Scientist: A phenylalanine sits among the helices of this site, with a tyrosine and several leucines nearby. The target is an Ancillary SecYEG translocon subunit/Cell division coordinator CpoB TPR domain-containing protein: MTRAALQLLIALASLGFMSGCYEGPAPALLSDQTTEAAMAMAQSYHTQADIAVENNDLQSAANAMTELIEALERTSKRQDEVADLVMDASGRLSRILSEEGKLDEALEAVESGLERGGERSKTSLFAGYLWQSRGDILRQQGDDRGAVESHRAAIVIFKRLLDQKPSQKP

The starting design is a 65-residue minibinder: SRQEIIDIAREGAADPDPEKGQALIVQAFREYKAAGGDDPDLLRELVSALALYLHNREMRRRARR

Predicted starting complex, target first:
């Protein structure tokens, strides 16, 4: 698997982004144009971040995720899909900041994403990814207890999702 | 062994059969707990494999639409 193909898969699972094939959260239905516009905007910003990463410009990649989050915050947040997009972008922002060595900022991005996710932060796969990121950041900071607690929080979400059969609906 | 537990989890995440993959993930977590369940780096690896398994399962679901 090439770097680009691996990045596509990992971004959906871990960072919530796939280069060139971003799928994002599934729409609940043929939802309103606001949700579809938010998805398209997210895809554009994620592509912008991909280009910045390919050019080894992590600051521009982080700026793209910050701008996406701010733009998403200006839309309605009552929709589950928008909350998921915010958490996904927050997760990617945290990973970019961690790669730059900005661990305090990375942690702030994770915690802010969990807060902004509202009720979705209790159940969404993207919240699980945020808890993983929190665990990785805290481990890098030498806080092993916090890292374990964060990974256990991710397991709570992932176990709930694991107990749902792939062919079953919510 | 530690590496064996990691290898089982990674095999589970990559397995094209979602039921076999899930069983391998569960086995890896069971062996982790049996070994003491107190290695934070091993826990991180297992959680990462579980996340990848869930990602792959979701992608297969979307592809079957």
């Amino acid at each position: 698997m090439t770097r680009a193909a691996l990045q596509l898969l990992i971004a959906l699972a871990s960072l919530g982004f796939m280069s060139g094939c971003y799928e994002g959260p599934a729409p609940a239905l043929l939802s309103d144009q606001t949700t579809e516009a938010a998805m398209a905007m997210a895809q554009s910003y994620h592509t912008q971040a991909d280009i910045a990463v390919e050019n080894n410009d992590l600051q521009s990649a982080a700026n793209a995720m910050t701008e996406l989050i701010e733009a998403l915050e200006r839309t309605s947040k009552r929709q589950d899909e928008v909350a998921d997009l915010v958490m996904d972008a927050s997760g990617r922002l945290s990973r970019i900041l961690s790669e730059e060595g900005k661990l305090d900022e990375a942690l702030e991005a994770v915690e802010s994403g969990l807060e902004r996710g509202g009720e979705r932060s209790k159940t969404s796969l993207f919240a699980g990814y945020l808890w993983q990121s929190r665990g990785d950041i805290l481990r890098q900071q030498g806080d092993d207890r916090g890292a374990v607690e964060s990974h256990r929080a991710a397991i709570v979400i992932f176990k709930r999702l694991l107990d749902q059969k792939p062919s079953q609906k919510p | 062994s530690r590496q064996e537990i990691i290898d089982i989890a990674r095999e589970g995440a990559a397995d094209p059969d979602p039921e076999k993959g899930q069983a391998l993930i569960v086995q890896a977590f069971r062996e982790y707990k049996a070994a003491g369940g107190d290695d934070p780096d091993l826990l991180r690896e297992l959680v990462s494999a579980l996340a990848l398994y869930l990602h792959n399962r979701e992608m297969r679901r979307r592809a079957r639409r």

Colleague: The binder's third helix lies against that residue, the target's Phe158. Every structure here, and every verdict on binding, is computed rather than measured.

Scientist: I'll name substitutions in the binder and their contacts on the target. Take Ala51 to Tyr, Met59 to Lys and Arg62 to His. Ala51 touches Tyr129 and Phe158, Met59 has no regular partner, and Arg62 meets Ala26 and hydrogen-bonds to Gly24's backbone. Better, worse or equivalent?

Colleague: Worse in the prediction, so the start remains the working design. Tyr51 adds the target's Leu125, but His62 loses its contacts, Lys59 finds none, and the binder shifts. The bulky ring or the lost hydrogen bond could be responsible.

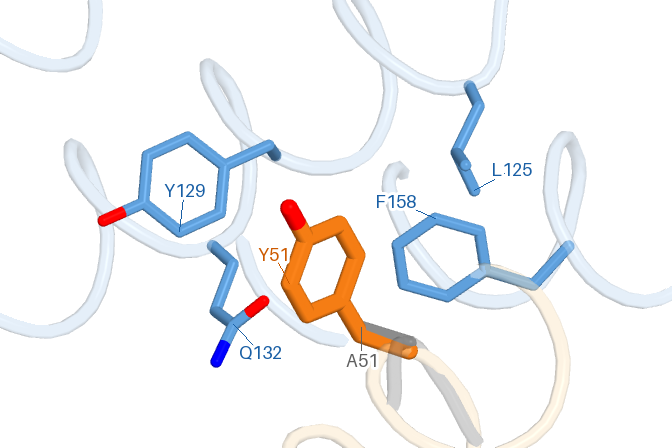
Ala51 to Tyr, with the old side chain gray, the new one orange, and target residues Leu125, Tyr129, Gln132 and Phe158 blue. Throughout, dashed lines are the polar contacts of just the one model drawn; the description keeps to bonds found in a majority of the models.

Scientist: Judge Leu43 to Phe, Ala51 to Pro and Arg57 to His. Leu43 rests on the target's Val148 and His151, Ala51 on Tyr129 and Phe158, and Arg57 hydrogen-bonds to Leu161's backbone. Does binding drop?

Colleague: Yes, predicted binding drops steeply, and no reliable arrangement emerges. Proline may disrupt the contact helix, though this step doesn't isolate it.

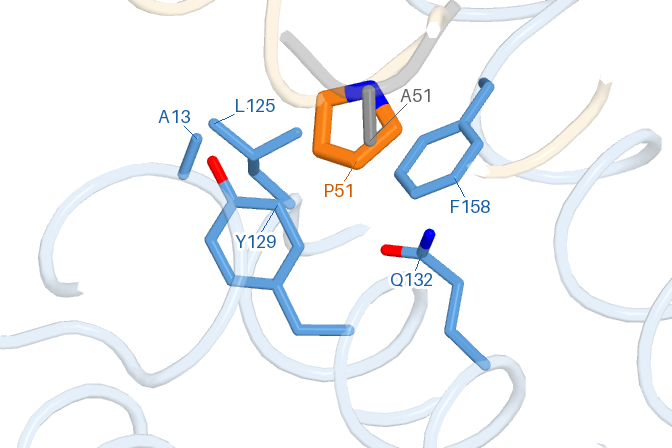
Ala51 to Pro, laid onto the earlier pose near target residues Tyr129, Gln132 and Phe158.

Scientist: What is the impact of Arg44 to Gly, Ala51 to Gly and Arg61 to Ala? Arg44 touches the target's His151 and forms a salt bridge with Asp136. Ala51 meets Tyr129 and Phe158, and Arg61 has no lasting contact.

Colleague: Predicted binding strength increases, and all three enter the working design. Gly44 only grazes the target's His151 and Ala61 stays free, but Gly51's backbone hydrogen-bonds to the target's Tyr129. The binder shifts, perhaps because removing side chains lets its helix settle closer.

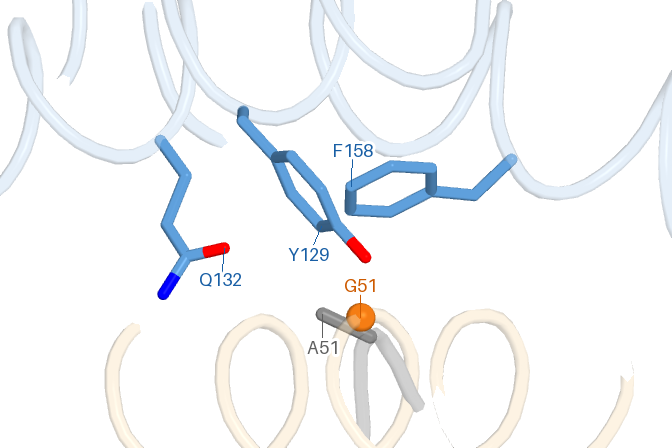
Ala51 to Gly beside target residues Tyr129, Gln132 and Phe158.

Scientist: Would Pro18 to Ser, Arg57 to Asn and Met59 to Leu make that stronger or weaker? Pro18 has no regular partner, Arg57 holds the target's Leu161 backbone and touches Pro166, and Met59 brushes Glu23.

Colleague: Weaker, as modelled. Ser18 and Leu59 make no lasting contact, and Asn57 merely skims the target's Lys165 and Gln168. Asparagine is probably too short to keep arginine's hydrogen bond.

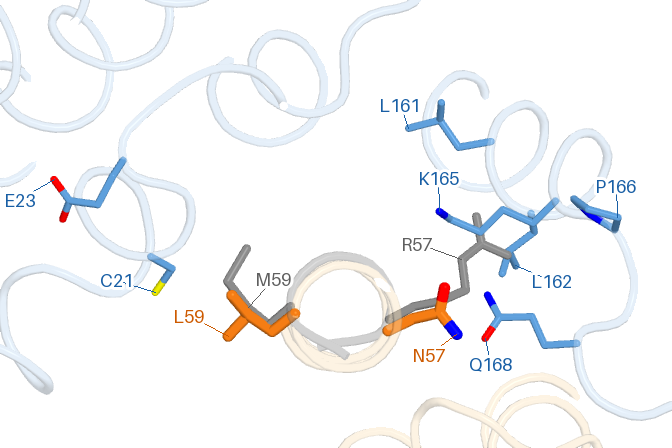
Arg57 to Asn and Met59 to Leu, with target residues including Glu23, Leu161, Lys165 and Pro166.

Scientist: Evaluate Val47 to Ala, Arg57 to Ser and Glu58 to Asn. Val47 nestles among the target's Gln132, His151, Ile155 and Phe158. Arg57 engages Leu161 and Pro166, and Glu58 grazes Ala26.

Colleague: A far worse binder, by prediction. Ala47 keeps only the target's Ile155, Ser57 lets go, and the binder's Leu50 slips off Leu162. Asn58 gains a hydrogen bond to the target's Lys165, apparently too little to offset those losses.

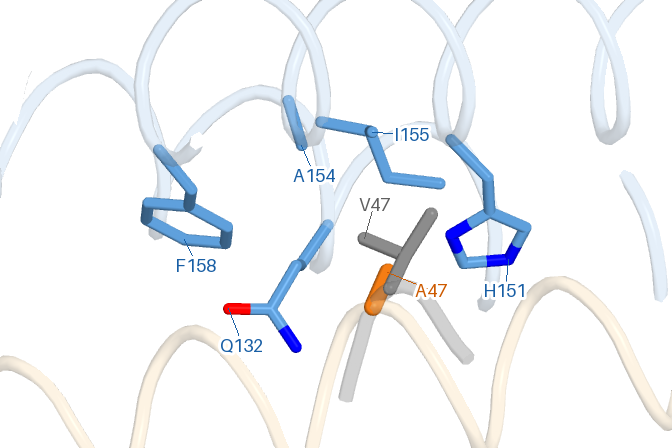
Val47 to Ala among target residues Gln132, His151, Ile155 and Phe158.

Scientist: Does binding fall with Gly37 to Asp, Leu50 to Tyr and Arg62 to His? Gly37, in a loop, brushes the target's Arg152, and Leu50 lies on Phe158 and Leu162. Arg62 pairs with Glu23's charge, hydrogen-bonds to the backbone from Glu23 to Pro25, and touches Ala26.

Colleague: No, predicted binding holds about steady, and the working design stays. Asp37 has no partner and His62 makes only glancing contacts. Tyr50 keeps leucine's neighbours and hydrogen-bonds to the target's Lys159 backbone, while the binder's Arg57 gains backbone bonds. Gains and losses may cancel.

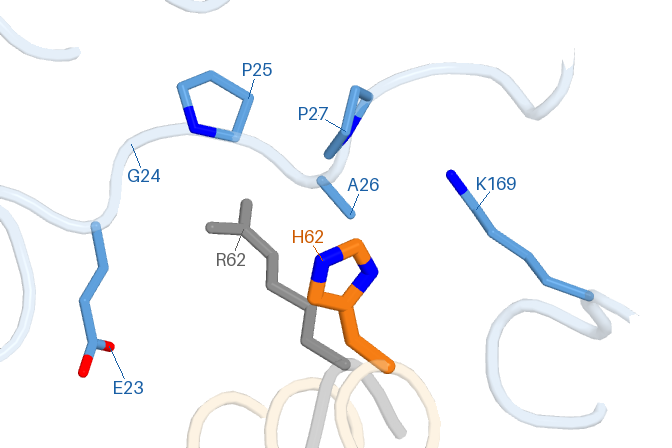
Arg62 to His near target residues Glu23, Gly24, Pro25 and Ala26.

Scientist: Identify the effect of Asp15 to Glu and Val47 to Ile. Asp15 is a loop residue without steady contacts, while Val47 sits against the target's Gln132, His151, Ile155 and Phe158.

Colleague: Computed binding strength decreases sharply. There is no trustworthy complex to explain why, but the space around position 47 may not accept an extra methyl group.

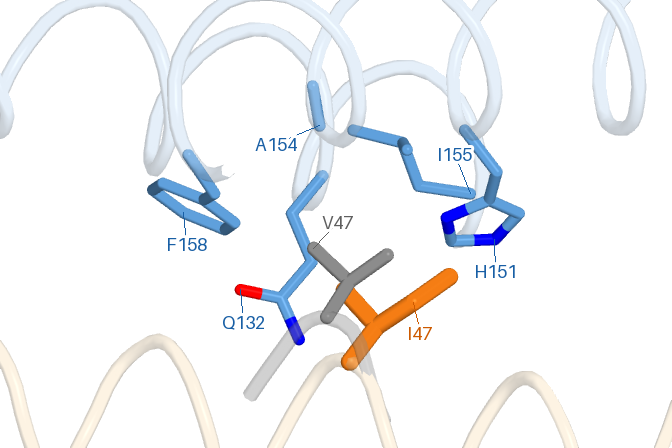
Val47 to Ile with target residues Gln132, His151, Ala154, Ile155 and Phe158.

Scientist: Suppose Gln22 to Lys, in the second helix, and Ser48 to Ala. Gln22 leans on the target's Leu162, and Ser48 skims Gln132. Stronger or weaker?

Colleague: Stronger in the prediction, and both carry forward. Their own contacts are unchanged and don't explain it. The binder does shift, and its Arg57 gains a hydrogen bond to the target's Gln164 backbone, which may help.

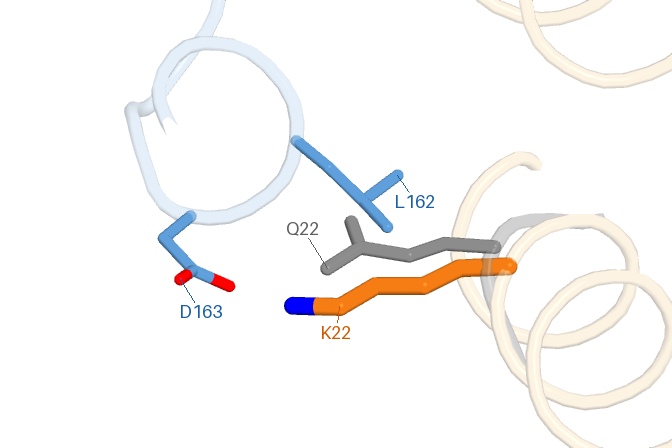
Gln22 to Lys beside target residues Leu162 and Asp163.

Scientist: How do you rate Leu54 to Gly, Glu58 to Val and Arg62 to Gln? Leu54 fits among the target's Leu125, Phe158, Leu161 and Leu162. Glu58 grazes Ser167, and Arg62 has a salt bridge with Glu23.

Colleague: Far worse, as computed, with no dependable placement. Glycine removes a side chain from a hydrophobic cluster, a plausible cause, although the other substitutions may contribute.

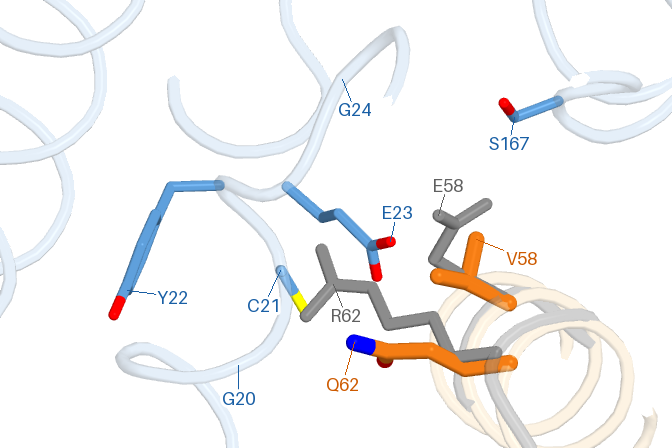
Arg62 to Gln and Glu58 to Val, laid onto the earlier pose near target residues Glu23, Gly24 and Ser167.

Scientist: Judge Pro40 to Phe, Gly51 to Tyr and His55 to Leu. Pro40 touches the target's Asp144 and Val148, Gly51 hydrogen-bonds to Tyr129, and His55 brushes that tyrosine. Does binding drop?

Colleague: Yes, a large drop is predicted. Phe40 keeps the same partners, Leu55 reaches the target's Leu125, and Tyr51 meets Leu125, Tyr129 and Phe158. Yet the backbone hydrogen bond disappears, suggesting that the added bulk displaces the helix.

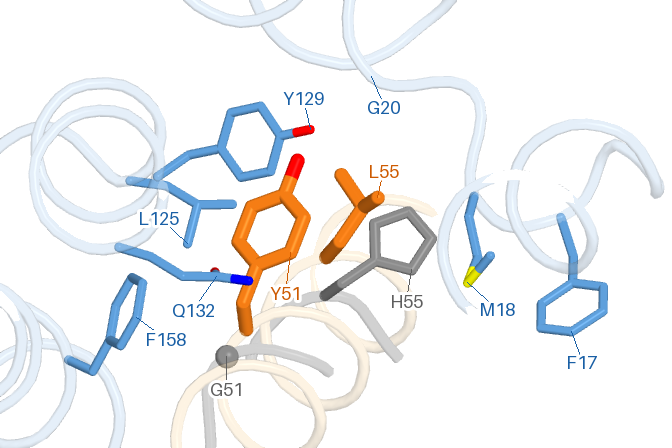
Gly51 to Tyr and His55 to Leu near target residues Leu125, Tyr129 and Phe158.

Scientist: What do Val26 to Ile, Lys33 to Glu and Leu50 to Phe do? Val26 just reaches the target's Leu162, Lys33 has no regular partner, and Leu50 lies on Phe158 and Leu162.

Colleague: Modelled binding strength increases, and the working design takes all three. Ile26 rests against the target's Leu162, Glu33 grazes Arg152, and Phe50 adds Lys159 to leucine's contacts. The larger hydrophobic side chains may cover this patch more fully, but no single substitution can take the credit.

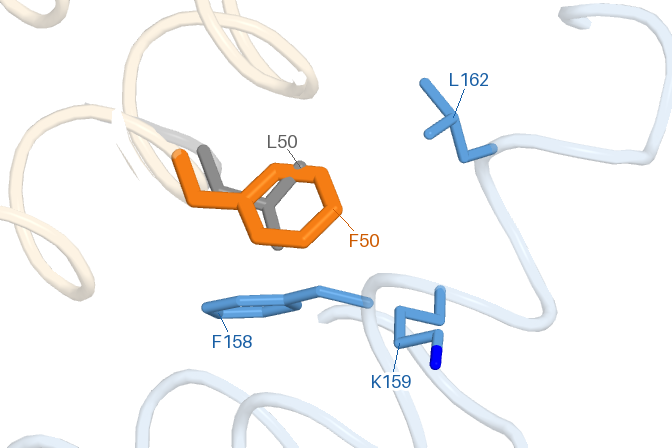
Leu50 to Phe against target residues Phe158, Lys159 and Leu162.

Scientist: With Tyr53 to Ile and Leu54 to Glu, is it stronger or weaker? Both old residues touch the target's Leu162, and Leu54 also meets Leu125, Phe158 and Leu161.

Colleague: Much weaker, by prediction. Ile53 keeps its contact, but Glu54 loses the target's Phe158 and Leu162. A charge among hydrophobic side chains is probably costly, despite a new salt bridge from the binder's Lys22 to the target's Asp163.

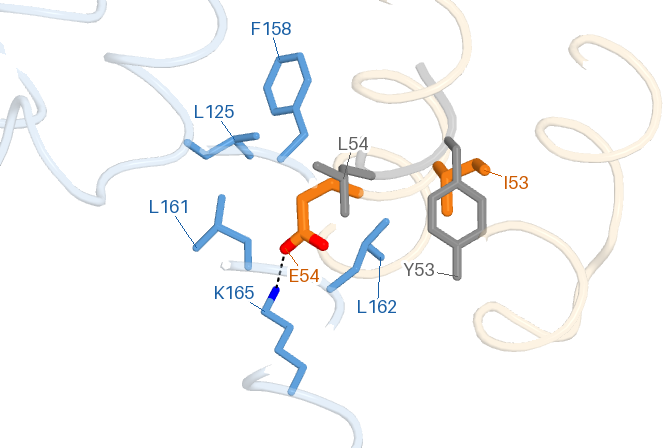
Leu54 to Glu and Tyr53 to Ile with target residues Leu125, Phe158, Leu161 and Leu162.

Scientist: Evaluate Ile26 to Trp, Phe50 to Val and Arg57 to Phe. Ile26 touches the target's Leu162, and Phe50 covers Phe158, Lys159 and Leu162. Arg57 rests on Pro166 and hydrogen-bonds to the backbones of Leu161, Leu162 and Gln164.

Colleague: A far worse binder is expected. Trp26 picks up the target's Lys159 as Val50 loses it. Phe57 lies against the target's Lys165 and Pro166, but its ring cannot replace those hydrogen bonds, which is likely part of the cost.

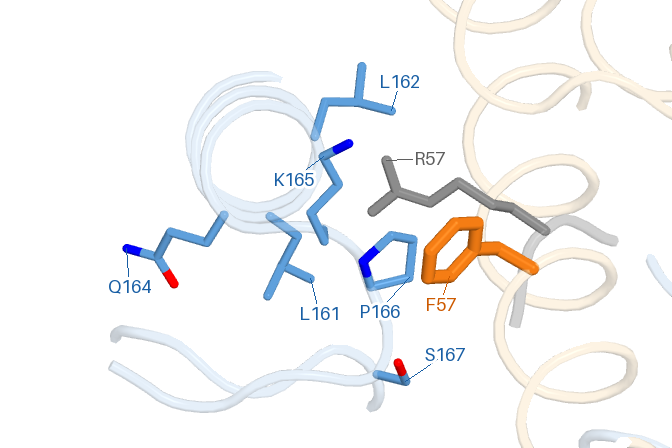
Arg57 to Phe near target residues Leu161, Leu162, Gln164 and Pro166.

Scientist: Does binding fall with Gly44 to Ala, Val47 to Leu and His55 to Arg? Gly44 skims the target's His151, Val47 touches Gln132, His151 and Ile155, and His55 brushes Tyr129.

Colleague: Yes, it falls in the prediction. Ala44 and Arg55 make only light contacts. Leu47 adds the target's Ala154 and Phe158, but the binder's Leu43 loses Val148. Leucine may touch more while fitting less well.

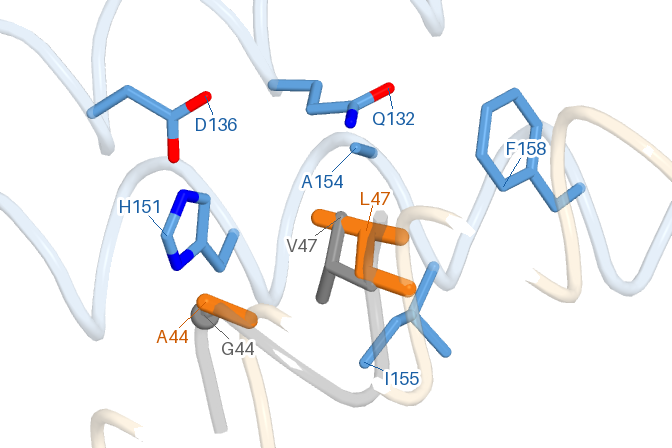
Val47 to Leu and Gly44 to Ala with target residues including Asp136, His151, Ala154 and Phe158.

Scientist: Identify the impact of Lys22 to Phe and Gly51 to Ala. Lys22 leans on the target's Leu162, and Gly51 has its backbone bond to Tyr129.

Colleague: Predicted binding strength decreases greatly. Phe22 keeps its partner, while Ala51 touches the target's Tyr129 and Phe158 without the hydrogen bond. The binder's Leu54 and Arg57 both lose the target's Leu161. Even a methyl group at position 51 may push the helix out of place.

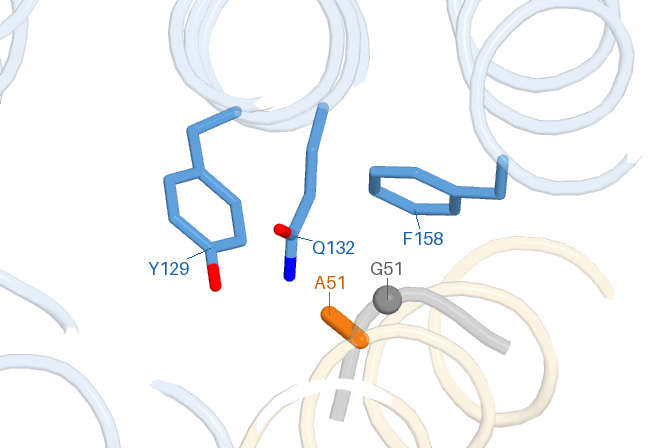
Gly51 to Ala beside target residues Tyr129, Gln132 and Phe158.

Scientist: Would Asp41 to Asn, Leu52 to Pro and Leu54 to Met be stronger or weaker? Asp41 forms a salt bridge with the target's Arg139, Leu52 has no lasting contact, and Leu54 occupies the cluster around Phe158.

Colleague: Far weaker, as modelled, and the binder can't be placed with confidence. Proline may break the helix, and asparagine lacks the charge for the salt bridge, so this step says little about methionine.

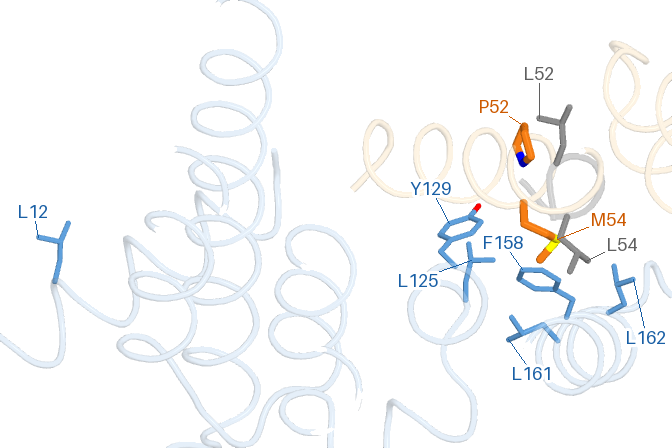
Leu54 to Met and Leu52 to Pro near target residues Leu125, Tyr129, Phe158 and Leu161.

Scientist: Leu43 to Thr and Arg57 to Thr: better, worse or equivalent? Leu43 touches the target's Val148 and His151, while Arg57 meets Pro166 and the backbones of Leu161, Leu162 and Gln164.

Colleague: Worse, by prediction. Thr43 keeps only the target's His151, Thr57 loses contact, and the binder's Glu58, Ala61 and Arg65 lose their hold on the target's terminal loop. Threonine seems too short in both places, despite new contacts at the binder's Gly37 and Pro40.

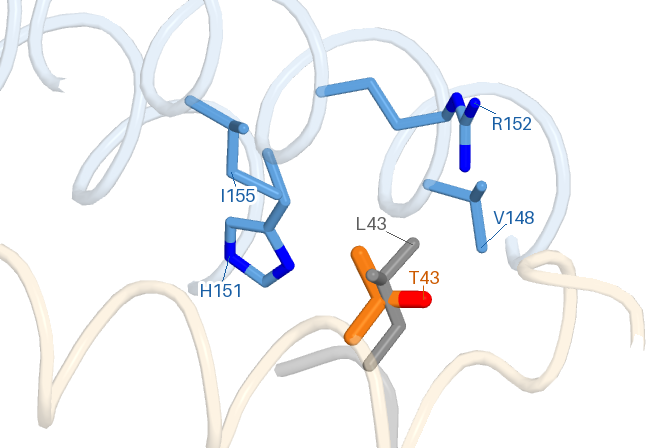
Leu43 to Thr with target residues Val148, His151, Arg152 and Ile155.

Scientist: Judge Lys22 to Phe, Gly51 to Lys and Arg57 to Ile. Lys22 touches the target's Leu162, Gly51 bonds to Tyr129, and Arg57 holds the same backbone stretch and Pro166. Does binding drop?

Colleague: Yes, computed binding drops heavily, leaving no credible arrangement. Crowding at position 51 and the loss of arginine's hydrogen bonds would both fit the earlier steps.

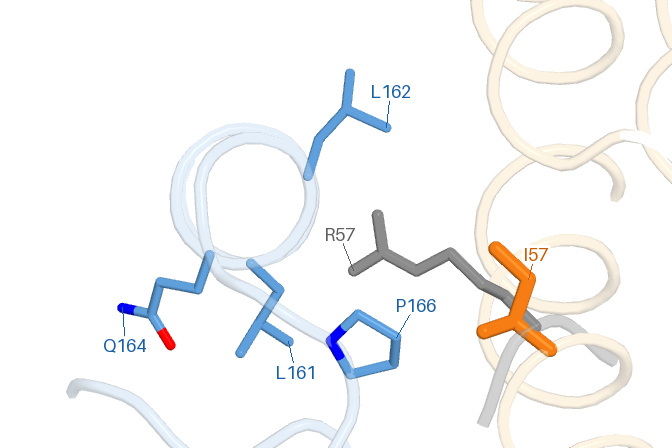
Arg57 to Ile, laid onto the earlier pose near target residues Leu161, Leu162, Gln164 and Pro166.

Scientist: Which design comes out best?

Colleague: The one carrying Gln22 to Lys, Val26 to Ile, Lys33 to Glu, Arg44 to Gly, Ser48 to Ala, Leu50 to Phe, Ala51 to Gly and Arg61 to Ala. Its interface is confidently modelled, and it is predicted to bind far better than the start: SRQEIIDIAREGAADPDPEKGKALIIQAFREYEAAGGDDPDLLGELVAAFGLYLHNREMRARARR

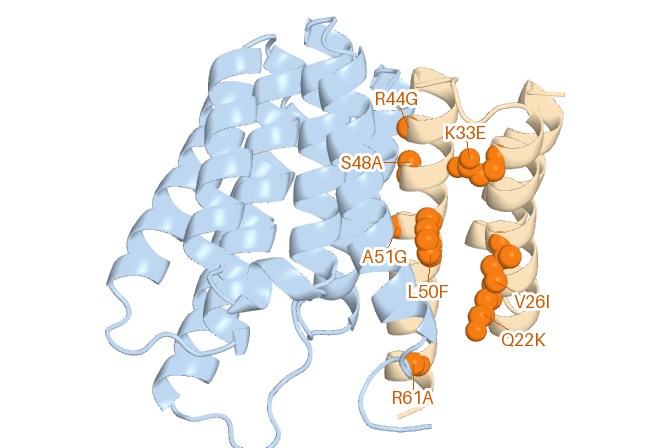
The whole final complex, with the target pale blue, the binder pale orange, and side chains that differ from the start as orange spheres.

Scientist: So what does this target want from a binder?

Colleague: The substitutions come in groups, so each preference is an inference. The predictions favor a closely fitted third helix, with glycine at 51 against the target's Tyr129 and valine at 47 beside its His151 and Ile155. They favor hydrophobic cover for the target's Phe158 and Leu162 from the binder's Leu54 and Phe50, with Ile26 and Tyr53 alongside. Arginine suits position 57, where it can reach the target's backbone from Leu161 to Gln164. At the helix's other end, the binder's Leu43 lies on the target's Val148 and His151, and Asp41 pairs with its Arg139.

They disfavor a side chain at 51, resizing Val47, charge or glycine at 54, replacing Arg57, and proline in the middle of that helix. Extra contacts appear to help only when the helix keeps its fit.